The binder covers a largely helical surface of an ArsR-type helix-turn-helix domain protein from Kiloniella. Two helices and an adjoining loop present nonpolar side chains interspersed with charged and hydrogen-bonding groups.

Target sequence: MSNIFKTLGDEGRLRLCLCCFQNPCSVSELSEATGQSQSLTSHNLRHLRDARILVSKKVGRQVHYELADDHIRHVIADMAHHVLEVHD

The binder is a nanobody, numbered sequentially along its chain rather than by an antibody scheme.

Starting sequence: QVQLQESGGGLVQPGGSLRLSCAASGDTSGFKLMGWYRQAPGHQRELVAVKITYGLTFYTESVKGRFTISRDNARKMVYLQMNSLKPEDTAVYYCNAWASTRIGGGYEGYNYWGQGTQVTVSS

Structure prediction before any mutation:
């Protein structure tokens, strides 16, 4: 439980989860969307997979990542109630 | 029951600006994430910006510094201010809300999408 919150407490990793909230995404799509290098993106995706936040699937020669289940979606959405970065 | 309605799309020259609006109606009590996606021909729908209720704002890298998302929770509105528009911003823009609703002993997640509004950036 606390490992999931530590993992999602990193802004770069949270941004990756938001990018694939709706659709599975490849490493290159996630790298482009977040502006992280491919190596940093791969590193962060490994952390997220190891924490069971994302799952990976081979589609041909590419690896695609998606959120593990609806429980994880609710965890990400519940972090939306975090008051630390309010812009409105 | 829940409906999202976009407005504000149109044709604009490169360097121009547009402001998209998304009005939500119906029961919005479970909304956790609201944002904008876009889809260009031949591409999958991609996240543009999302506003999380109490925190993080995310922008896809290609629009960072040019686009601004904002919410008016009292009016159930979300906006996307698009400045310094480029031809590669040409797409149908969709308003999205993801909601979490308690059912029985757990929660269920629901996606709501608007019909889309066309933004065309061309000379």
């Amino acid at each position: 439980m606390s490992n999931i919150f530590k993992t999602l407490g990193d802004e770069g990793r949270l941004r990756l989860c938001l990018c694939c909230f709706q659709n599975p995404c490849s490493v290159s799509e996630l790298s482009e969307a977040t502006g992280q290098s491919q190596s940093l993106t791969s590193h962060n995706l490994r952390h997220l997979r190891d924490a069971r936040i994302l799952v990976s699937k081979k589609v041909g020669r590419q690896v695609h990542y998606e959120l593990a289940d609806d429980h994880i979606r609710h965890v990400i959405a519940d972090m939306a109630h975090h008051v630390l970065e309010v812009h409105d | 029951q829940v409906q999202l309605q976009e407005s504000g799309g149109g044709l604009v020259q490169p360097g121009g600006s547009l402001r998209l609006s998304c009005a939500a109606s119906g029961d919005t009590s479970g909304f956790k994430l609201m944002g904008w996606y876009r889809q260009a021909p031949g591409h999958q729908r991609e996240l543009v910006a999302v506003k999380i209720t109490y925190g993080l704002t995310f922008y896809t890298e290609s629009v960072k510094g040019r686009f601004t998302i904002s919410r008016d929770n009292a009016r159930k509105m979300v906006y996307l201010q698009m400045n310094s528009l480029k031809p590669e911003d040409t797409a149908v823009y969709y308003c999205n809300a993801w909601a979490s609703t308690r059912i029985g002993g757990g929660y269920e997640g629901y996606n709501y999408w608007g019909q889309g509004t066309q933004v065309t950036v061309s000379s």

All structures and effects here come from computational comparisons of predicted interfaces, and none is measured.

## Round 1: Positions 54, 98 and 111

Glycine in place of Tyr54, tyrosine in place of Trp98 and aspartate in place of Asn111 render the binder stickier toward the target in the prediction. In CDR3, Asp111 keeps the hydrogen bond to the target's Gln22 and adds a salt bridge to its Arg73. Tyr98 still lies against target Phe21, Arg73 and Ala77, though no longer His74, while CDR2 sheds a ring that only grazed the target. The pose also shifts, so credit cannot be apportioned. This variant becomes the running best.

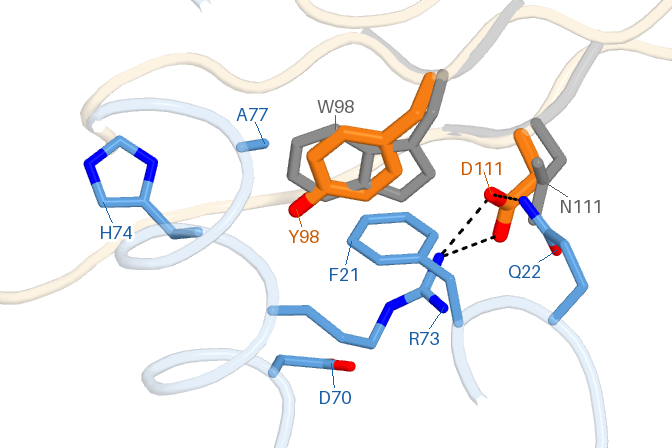
Tyrosine in place of Trp98 and aspartate in place of Asn111 near target Phe21, Gln22 and Arg73, with old side chains gray, new ones orange and target residues blue. The close-ups each come from a single predicted structure, whose polar contacts are dashed; the text counts only contacts that most of the models share.

## Round 2: Positions 98 and 107

In comparison to the running best, the binder carrying proline in place of Tyr98 and threonine in place of Tyr107 shows a large loss of predicted affinity. No reliable pose emerges. CDR3 gives up two rings, one against the target's Phe21, Arg73 and Ala77, the other against its His71 and His74. Proline may also distort the backbone.

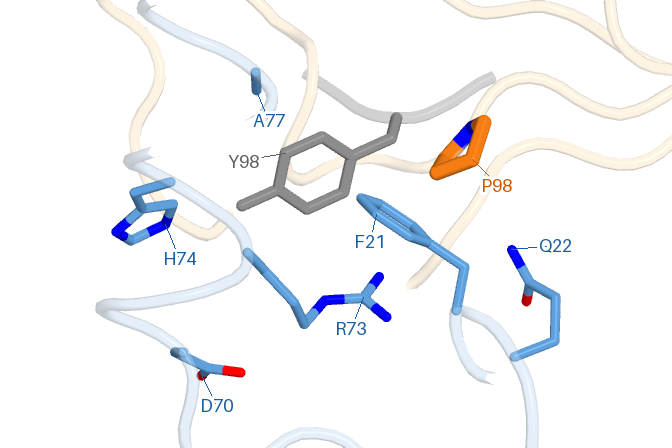
Proline in place of Tyr98, with target Phe21, Arg73 and Ala77.

## Round 3: Positions 32, 98 and 111

With glutamate in place of Lys32, asparagine in place of Tyr98 and glutamine in place of Asp111, predicted binding falls far below the running best. The variant cannot be placed with confidence. Its mutations remove a central ring and the charges that paired with target Asp78 and Arg73; any of these losses could be responsible.

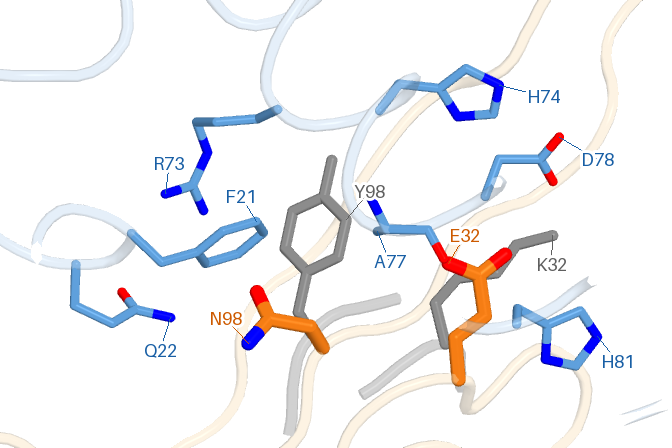
Asparagine in place of Tyr98 and glutamate in place of Lys32, laid onto the earlier pose near target Phe21, Ala77 and Asp78.

## Round 4: Position 56

Glycine in place of Leu56 makes the modelled binder stickier toward the target. The CDR2 leucine had no stable contact, whereas glycine brushes the target's Leu84 and Glu85, and binder Asn96 now nestles against target Gln22. A smaller, more flexible residue may let the loop settle better. The mutation is carried forward.

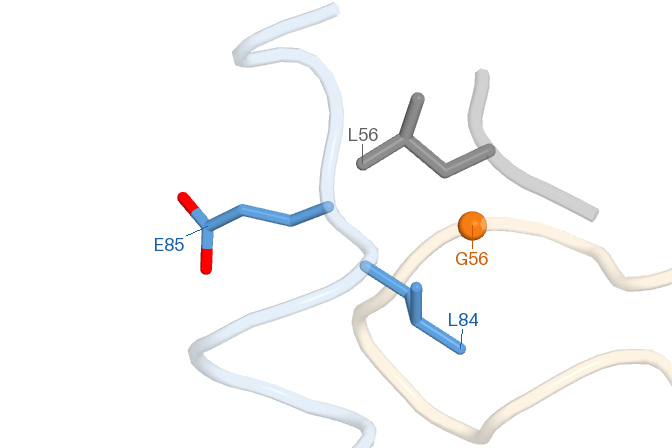
Glycine in place of Leu56 near target Leu84 and Glu85, with the old binder laid onto the new pose.

## Round 5: Position 53

Compared with the running best, the binder carrying serine in place of Thr53 shows essentially no change in predicted affinity. A backbone hydrogen bond to the target's His81 fades to a light touch, apparently at little cost. Threonine stays.

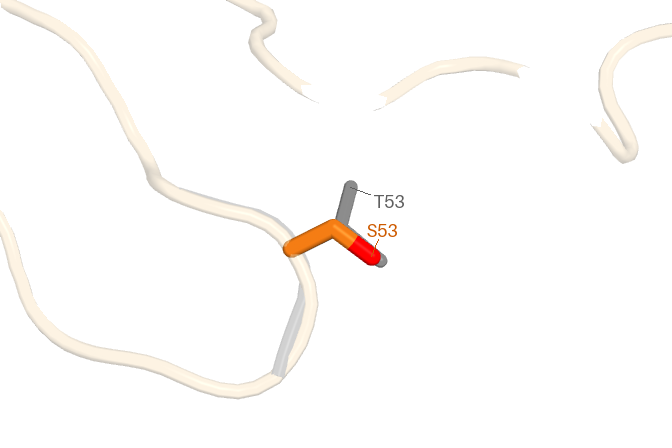
Serine in place of Thr53, with no target residue close enough to be drawn.

## Round 6: Positions 58, 96 and 109

For tyrosine in place of Phe58, aspartate in place of Asn96 and arginine in place of Gly109, the computed result is a large loss of binding. Tyr58 hydrogen-bonds to target Glu11 and stays against Arg15, but trades Cys19 for Leu18 and Leu84. Asp96 loses the hydrogen bond to target Gln22, plausibly because a carboxylate cannot donate one, and Arg109 leans on target His74. The new contacts evidently fail to compensate, though no single culprit can be named.

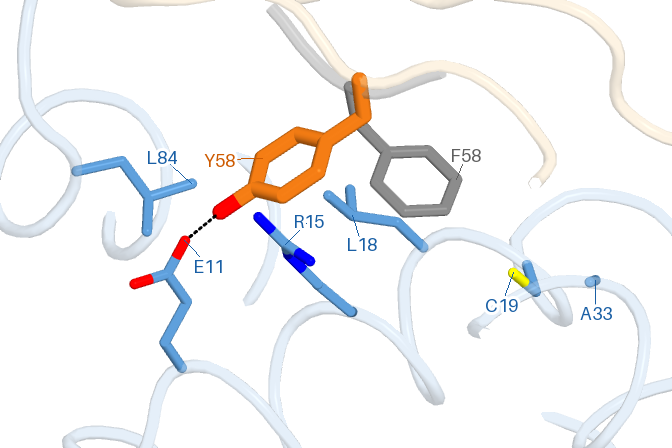
Tyrosine in place of Phe58, with target Glu11, Arg15, Leu18, Cys19 and Leu84.

## Round 7: Positions 58 and 98

Methionine in place of Phe58 and arginine in place of Tyr98 are predicted to leave the binder far less sticky, without a dependable pose. Phe58 rested on the target's Arg15 and Cys19, and Tyr98 had by now added a hydrogen bond to the backbone of target His74. Flexible chains probably substitute poorly for these flat rings.

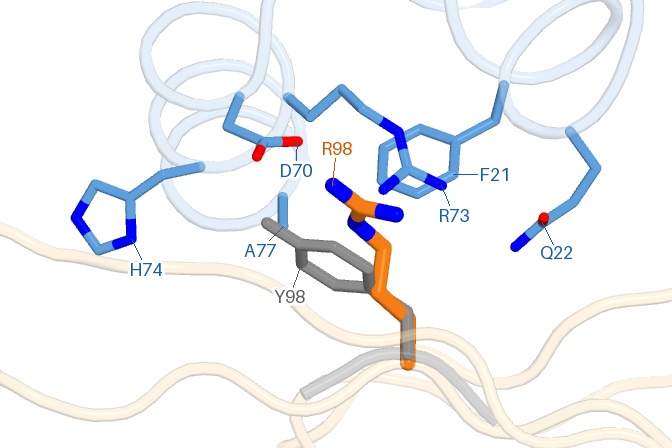
Arginine in place of Tyr98, laid onto the earlier pose near target Phe21, Arg73 and His74.

## Round 8: Positions 52, 56 and 58

Relative to the running best, the binder carrying glutamate in place of Ile52, methionine in place of Gly56 and glutamate in place of Phe58 shows a steep drop in predicted affinity. Its placement is uncertain. Ile52 lay against the target's Ala80, His81 and Leu84. Burying carboxylates where two nonpolar CDR2 residues sat is likely costly, and methionine restores bulk at position 56.

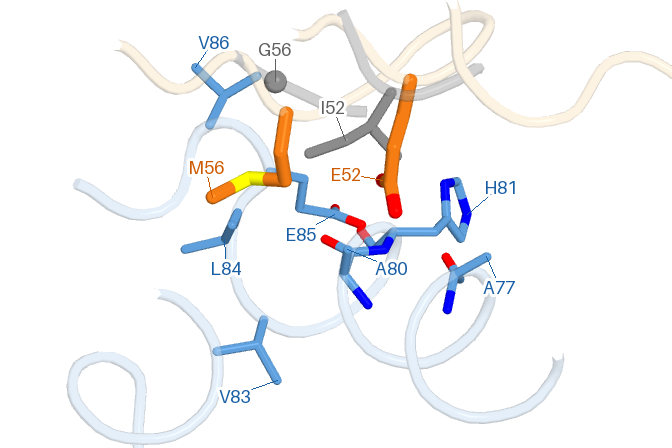
Glutamate in place of Ile52 and methionine in place of Gly56, laid onto the earlier pose near target Ala80, His81 and Leu84.

## Round 9: Positions 33, 107 and 111

With glutamine in place of Leu33, tryptophan in place of Tyr107 and asparagine in place of Asp111, modelled binding ends far behind the running best. No convincing complex forms. A polar amide replaces the CDR1 leucine that covered target Phe21 and Ala77, the ring beside target His74 grows, and the charge pairing with target Arg73 disappears. Their effects cannot be separated.

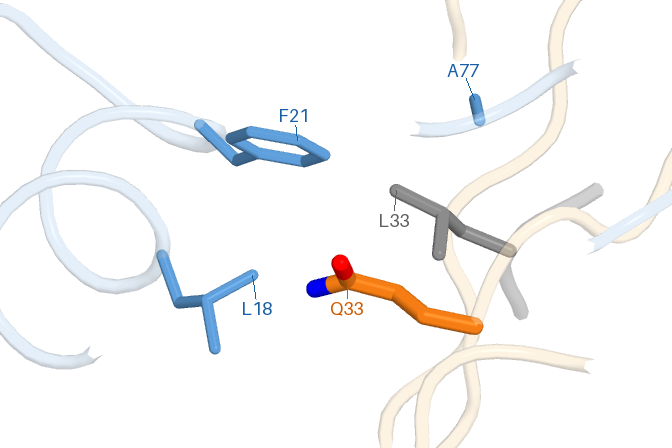
Glutamine in place of Leu33, with target Leu18, Phe21 and Ala77.

## Round 10: Position 53

Aspartate in place of Thr53 renders the binder no more or less sticky in the prediction. As with serine, the backbone hydrogen bond to target His81 gives way to a glancing contact. Tolerance of a charge suggests an exposed side chain. Threonine is retained.

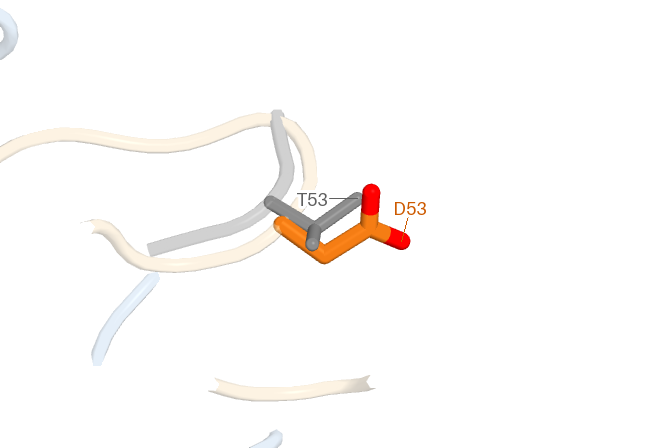
Aspartate in place of Thr53, with no target residue near enough to be drawn.

## Round 11: Positions 96 and 100

Against the running best, the binder carrying serine in place of Asn96 and asparagine in place of Ser100 shows a loss of predicted affinity. Both positions keep their hydrogen bonds, to target Gln22 and His74 respectively, but the shorter Ser96 no longer fits snugly against Gln22. Despite some new contacts elsewhere, binder Lys32 loses its salt bridge to target Asp78 and binder Ile52 leaves target Leu84, suggesting a less favorable seating.

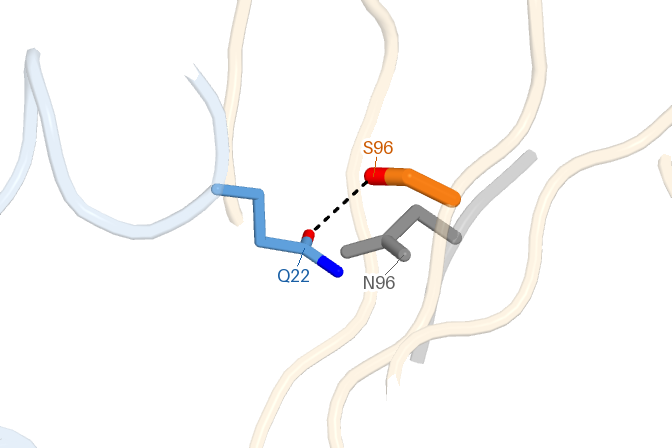
Serine in place of Asn96, with target Gln22.

## Round 12: Position 106

For glutamine in place of Gly106, the predicted result is parity in binding with the running best. Neither residue holds a lasting contact, so this CDR3 position probably faces solvent. A backbone hydrogen bond appears between binder Gly56 and target Leu84 without evident benefit, and the mutation is not kept.

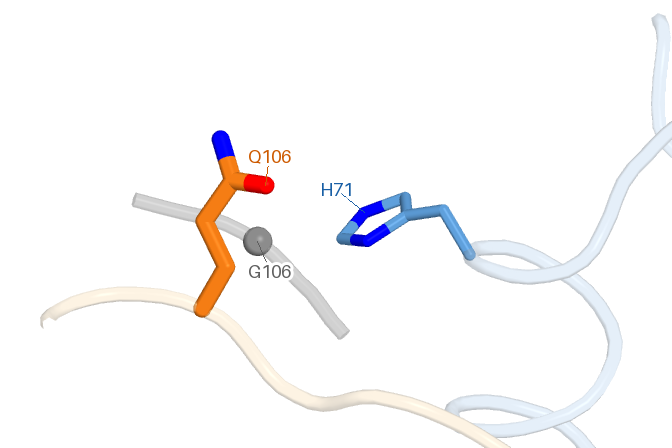
Glutamine in place of Gly106, with target His71.

## Round 13: Positions 33 and 56

Valine in place of Leu33 and serine in place of Gly56 make the modelled binder less sticky. The shorter valine still reaches target Ala77 but loses Phe21. Ser56 lies against target Leu84 and hydrogen-bonds to its backbone, yet binder Ile52 loses that same leucine, and binder Asn96 loosens against target Gln22. The lost packing seems to outweigh the new bond.

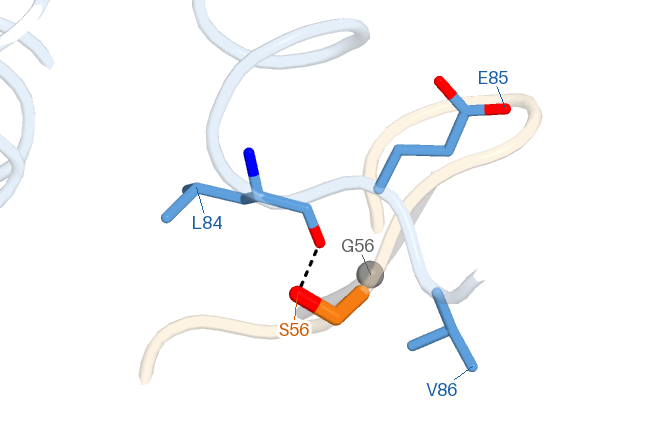
Serine in place of Gly56, with target Leu84, Glu85 and Val86.

## Round 14: Position 98

In comparison to the running best, the binder carrying tryptophan in place of Tyr98 shows lower predicted affinity. This reversal isolates one of the first round's mutations. The larger ring rests on target His74 as well as Phe21, Arg73 and Ala77, but the hydrogen bond to the His74 backbone is gone, and binder Ile52 slips off target Leu84. Tyrosine's size and hydroxyl appear to suit the site better.

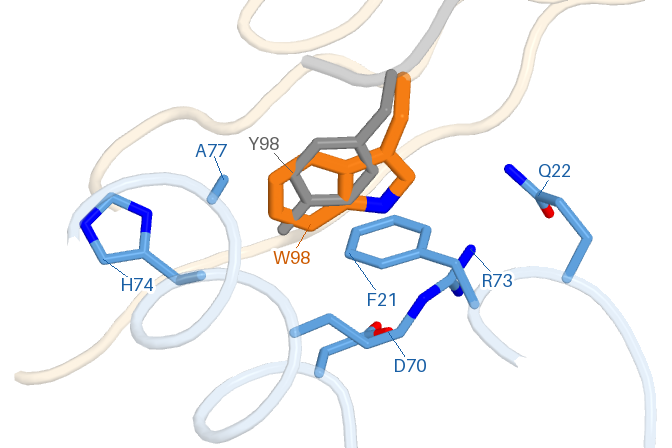
Tryptophan in place of Tyr98, with target Phe21, Arg73, His74 and Ala77.

## Round 15: Positions 28 and 108

With isoleucine in place of Thr28 and lysine in place of Glu108, the computed result is a gain in binding over the running best. Position 28, in CDR1, makes no persistent contact either way. Lys108 only skims the target's Asp70, but binder Tyr107 gains a hydrogen bond to target His74, and the backbone of binder Gly109 gains one to Asp70. The charge reversal may draw CDR3 toward that acid, although neither mutation is tested alone. Both are carried forward.

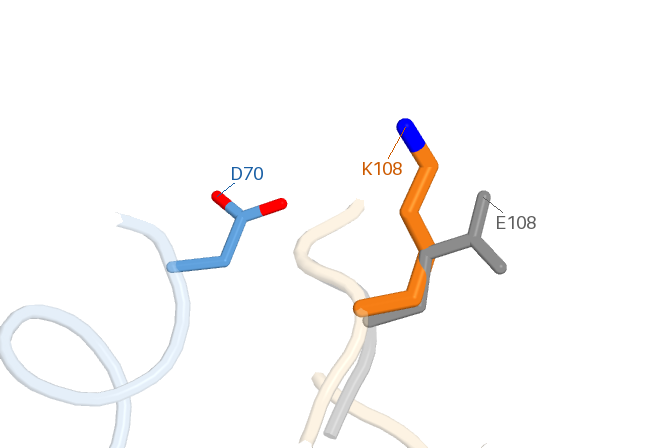
Lysine in place of Glu108, with target Asp70.

## Round 16: Positions 57, 98 and 107

Arginine in place of Thr57, arginine in place of Tyr98 and leucine in place of Tyr107 render the binder far less sticky in the prediction. No trustworthy pose remains. Thr57 merely grazed target Asp88, whereas both tyrosines supplied ring packing and hydrogen bonds around target His74, making their removal the likelier cause.

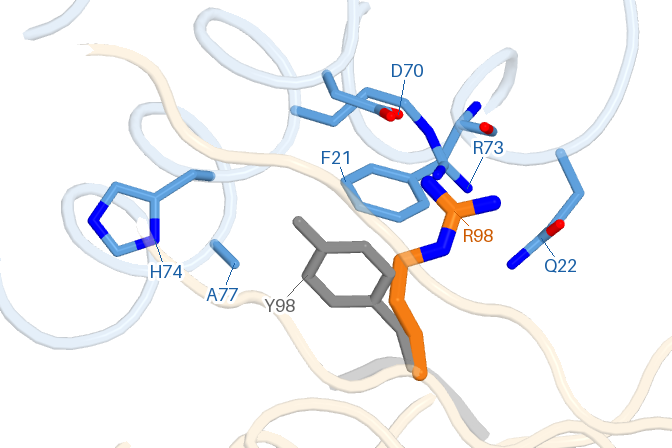
Arginine in place of Tyr98, laid onto the earlier pose near target Phe21, Arg73, His74 and Ala77.

## Round 17: Position 58

Compared with the running best, the binder carrying arginine in place of Phe58 shows a large loss of predicted affinity. This mutation alone leaves the pose unresolved. It removes the ring from target Arg15 and Cys19 and probably brings like charges together.

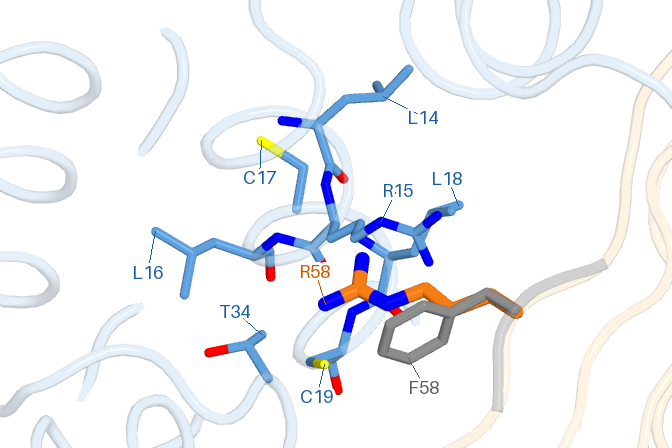
Arginine in place of Phe58, laid onto the earlier pose near target Arg15, Leu18 and Cys19.

## Round 18: Position 109

For tyrosine in place of Gly109, the result is a loss of predicted binding relative to the running best. The ring meets target His74, but the backbone hydrogen bond to target Asp70 vanishes. Binder Ser100 also loses its hydrogen bond to His74, while binder Lys32 and Asn96 lose packing. The added bulk seems to displace a well-seated loop.

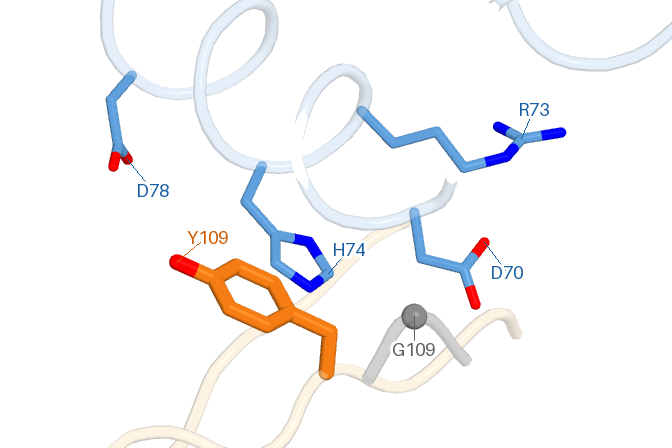
Tyrosine in place of Gly109, with target Asp70, Arg73 and His74.

The design from round 15 is the overall best, with a confidently modelled interface and much stronger predicted binding than the start. It carries Ile28, Gly54, Gly56, Tyr98, Lys108 and Asp111.

Final sequence: QVQLQESGGGLVQPGGSLRLSCAASGDISGFKLMGWYRQAPGHQRELVAVKITGGGTFYTESVKGRFTISRDNARKMVYLQMNSLKPEDTAVYYCNAYASTRIGGGYKGYDYWGQGTQVTVSS

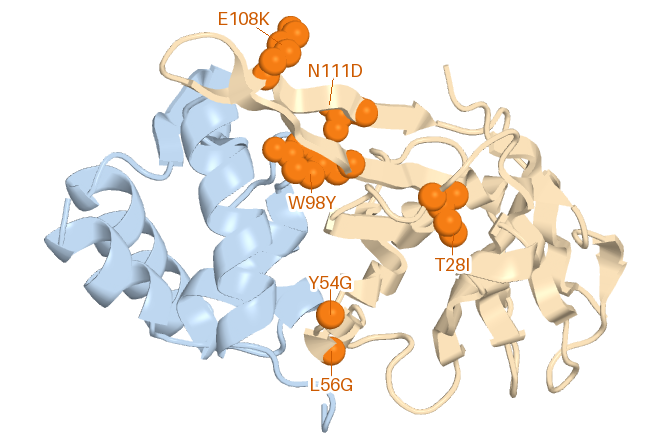
The final complex, with the target pale blue, the binder pale orange and side chains that differ from the start as orange spheres.

The predictions favor a binder with two aromatic anchors: Tyr98 against the target's Phe21, Arg73 and Ala77, and Phe58 against its Arg15 and Cys19. Judging from contacts and combined mutations, they also favor nonpolar Leu33 and Ile52 over target Phe21 and Leu84, respectively. Around this core, the favored design pairs Lys32 and Asp111 with target Asp78 and Arg73, and offers hydrogen bonds from Asn96 to target Gln22 and from Ser100 and Tyr107 to target His74.

Glycine is favored at binder positions 56 and 109, and possibly a positive charge at 108, while 53 and 106 tolerate the substitutions tried. The predictions argue against replacing the anchoring rings, putting charges on the nonpolar contacts, or adding bulk that wins one contact at the expense of its neighbors.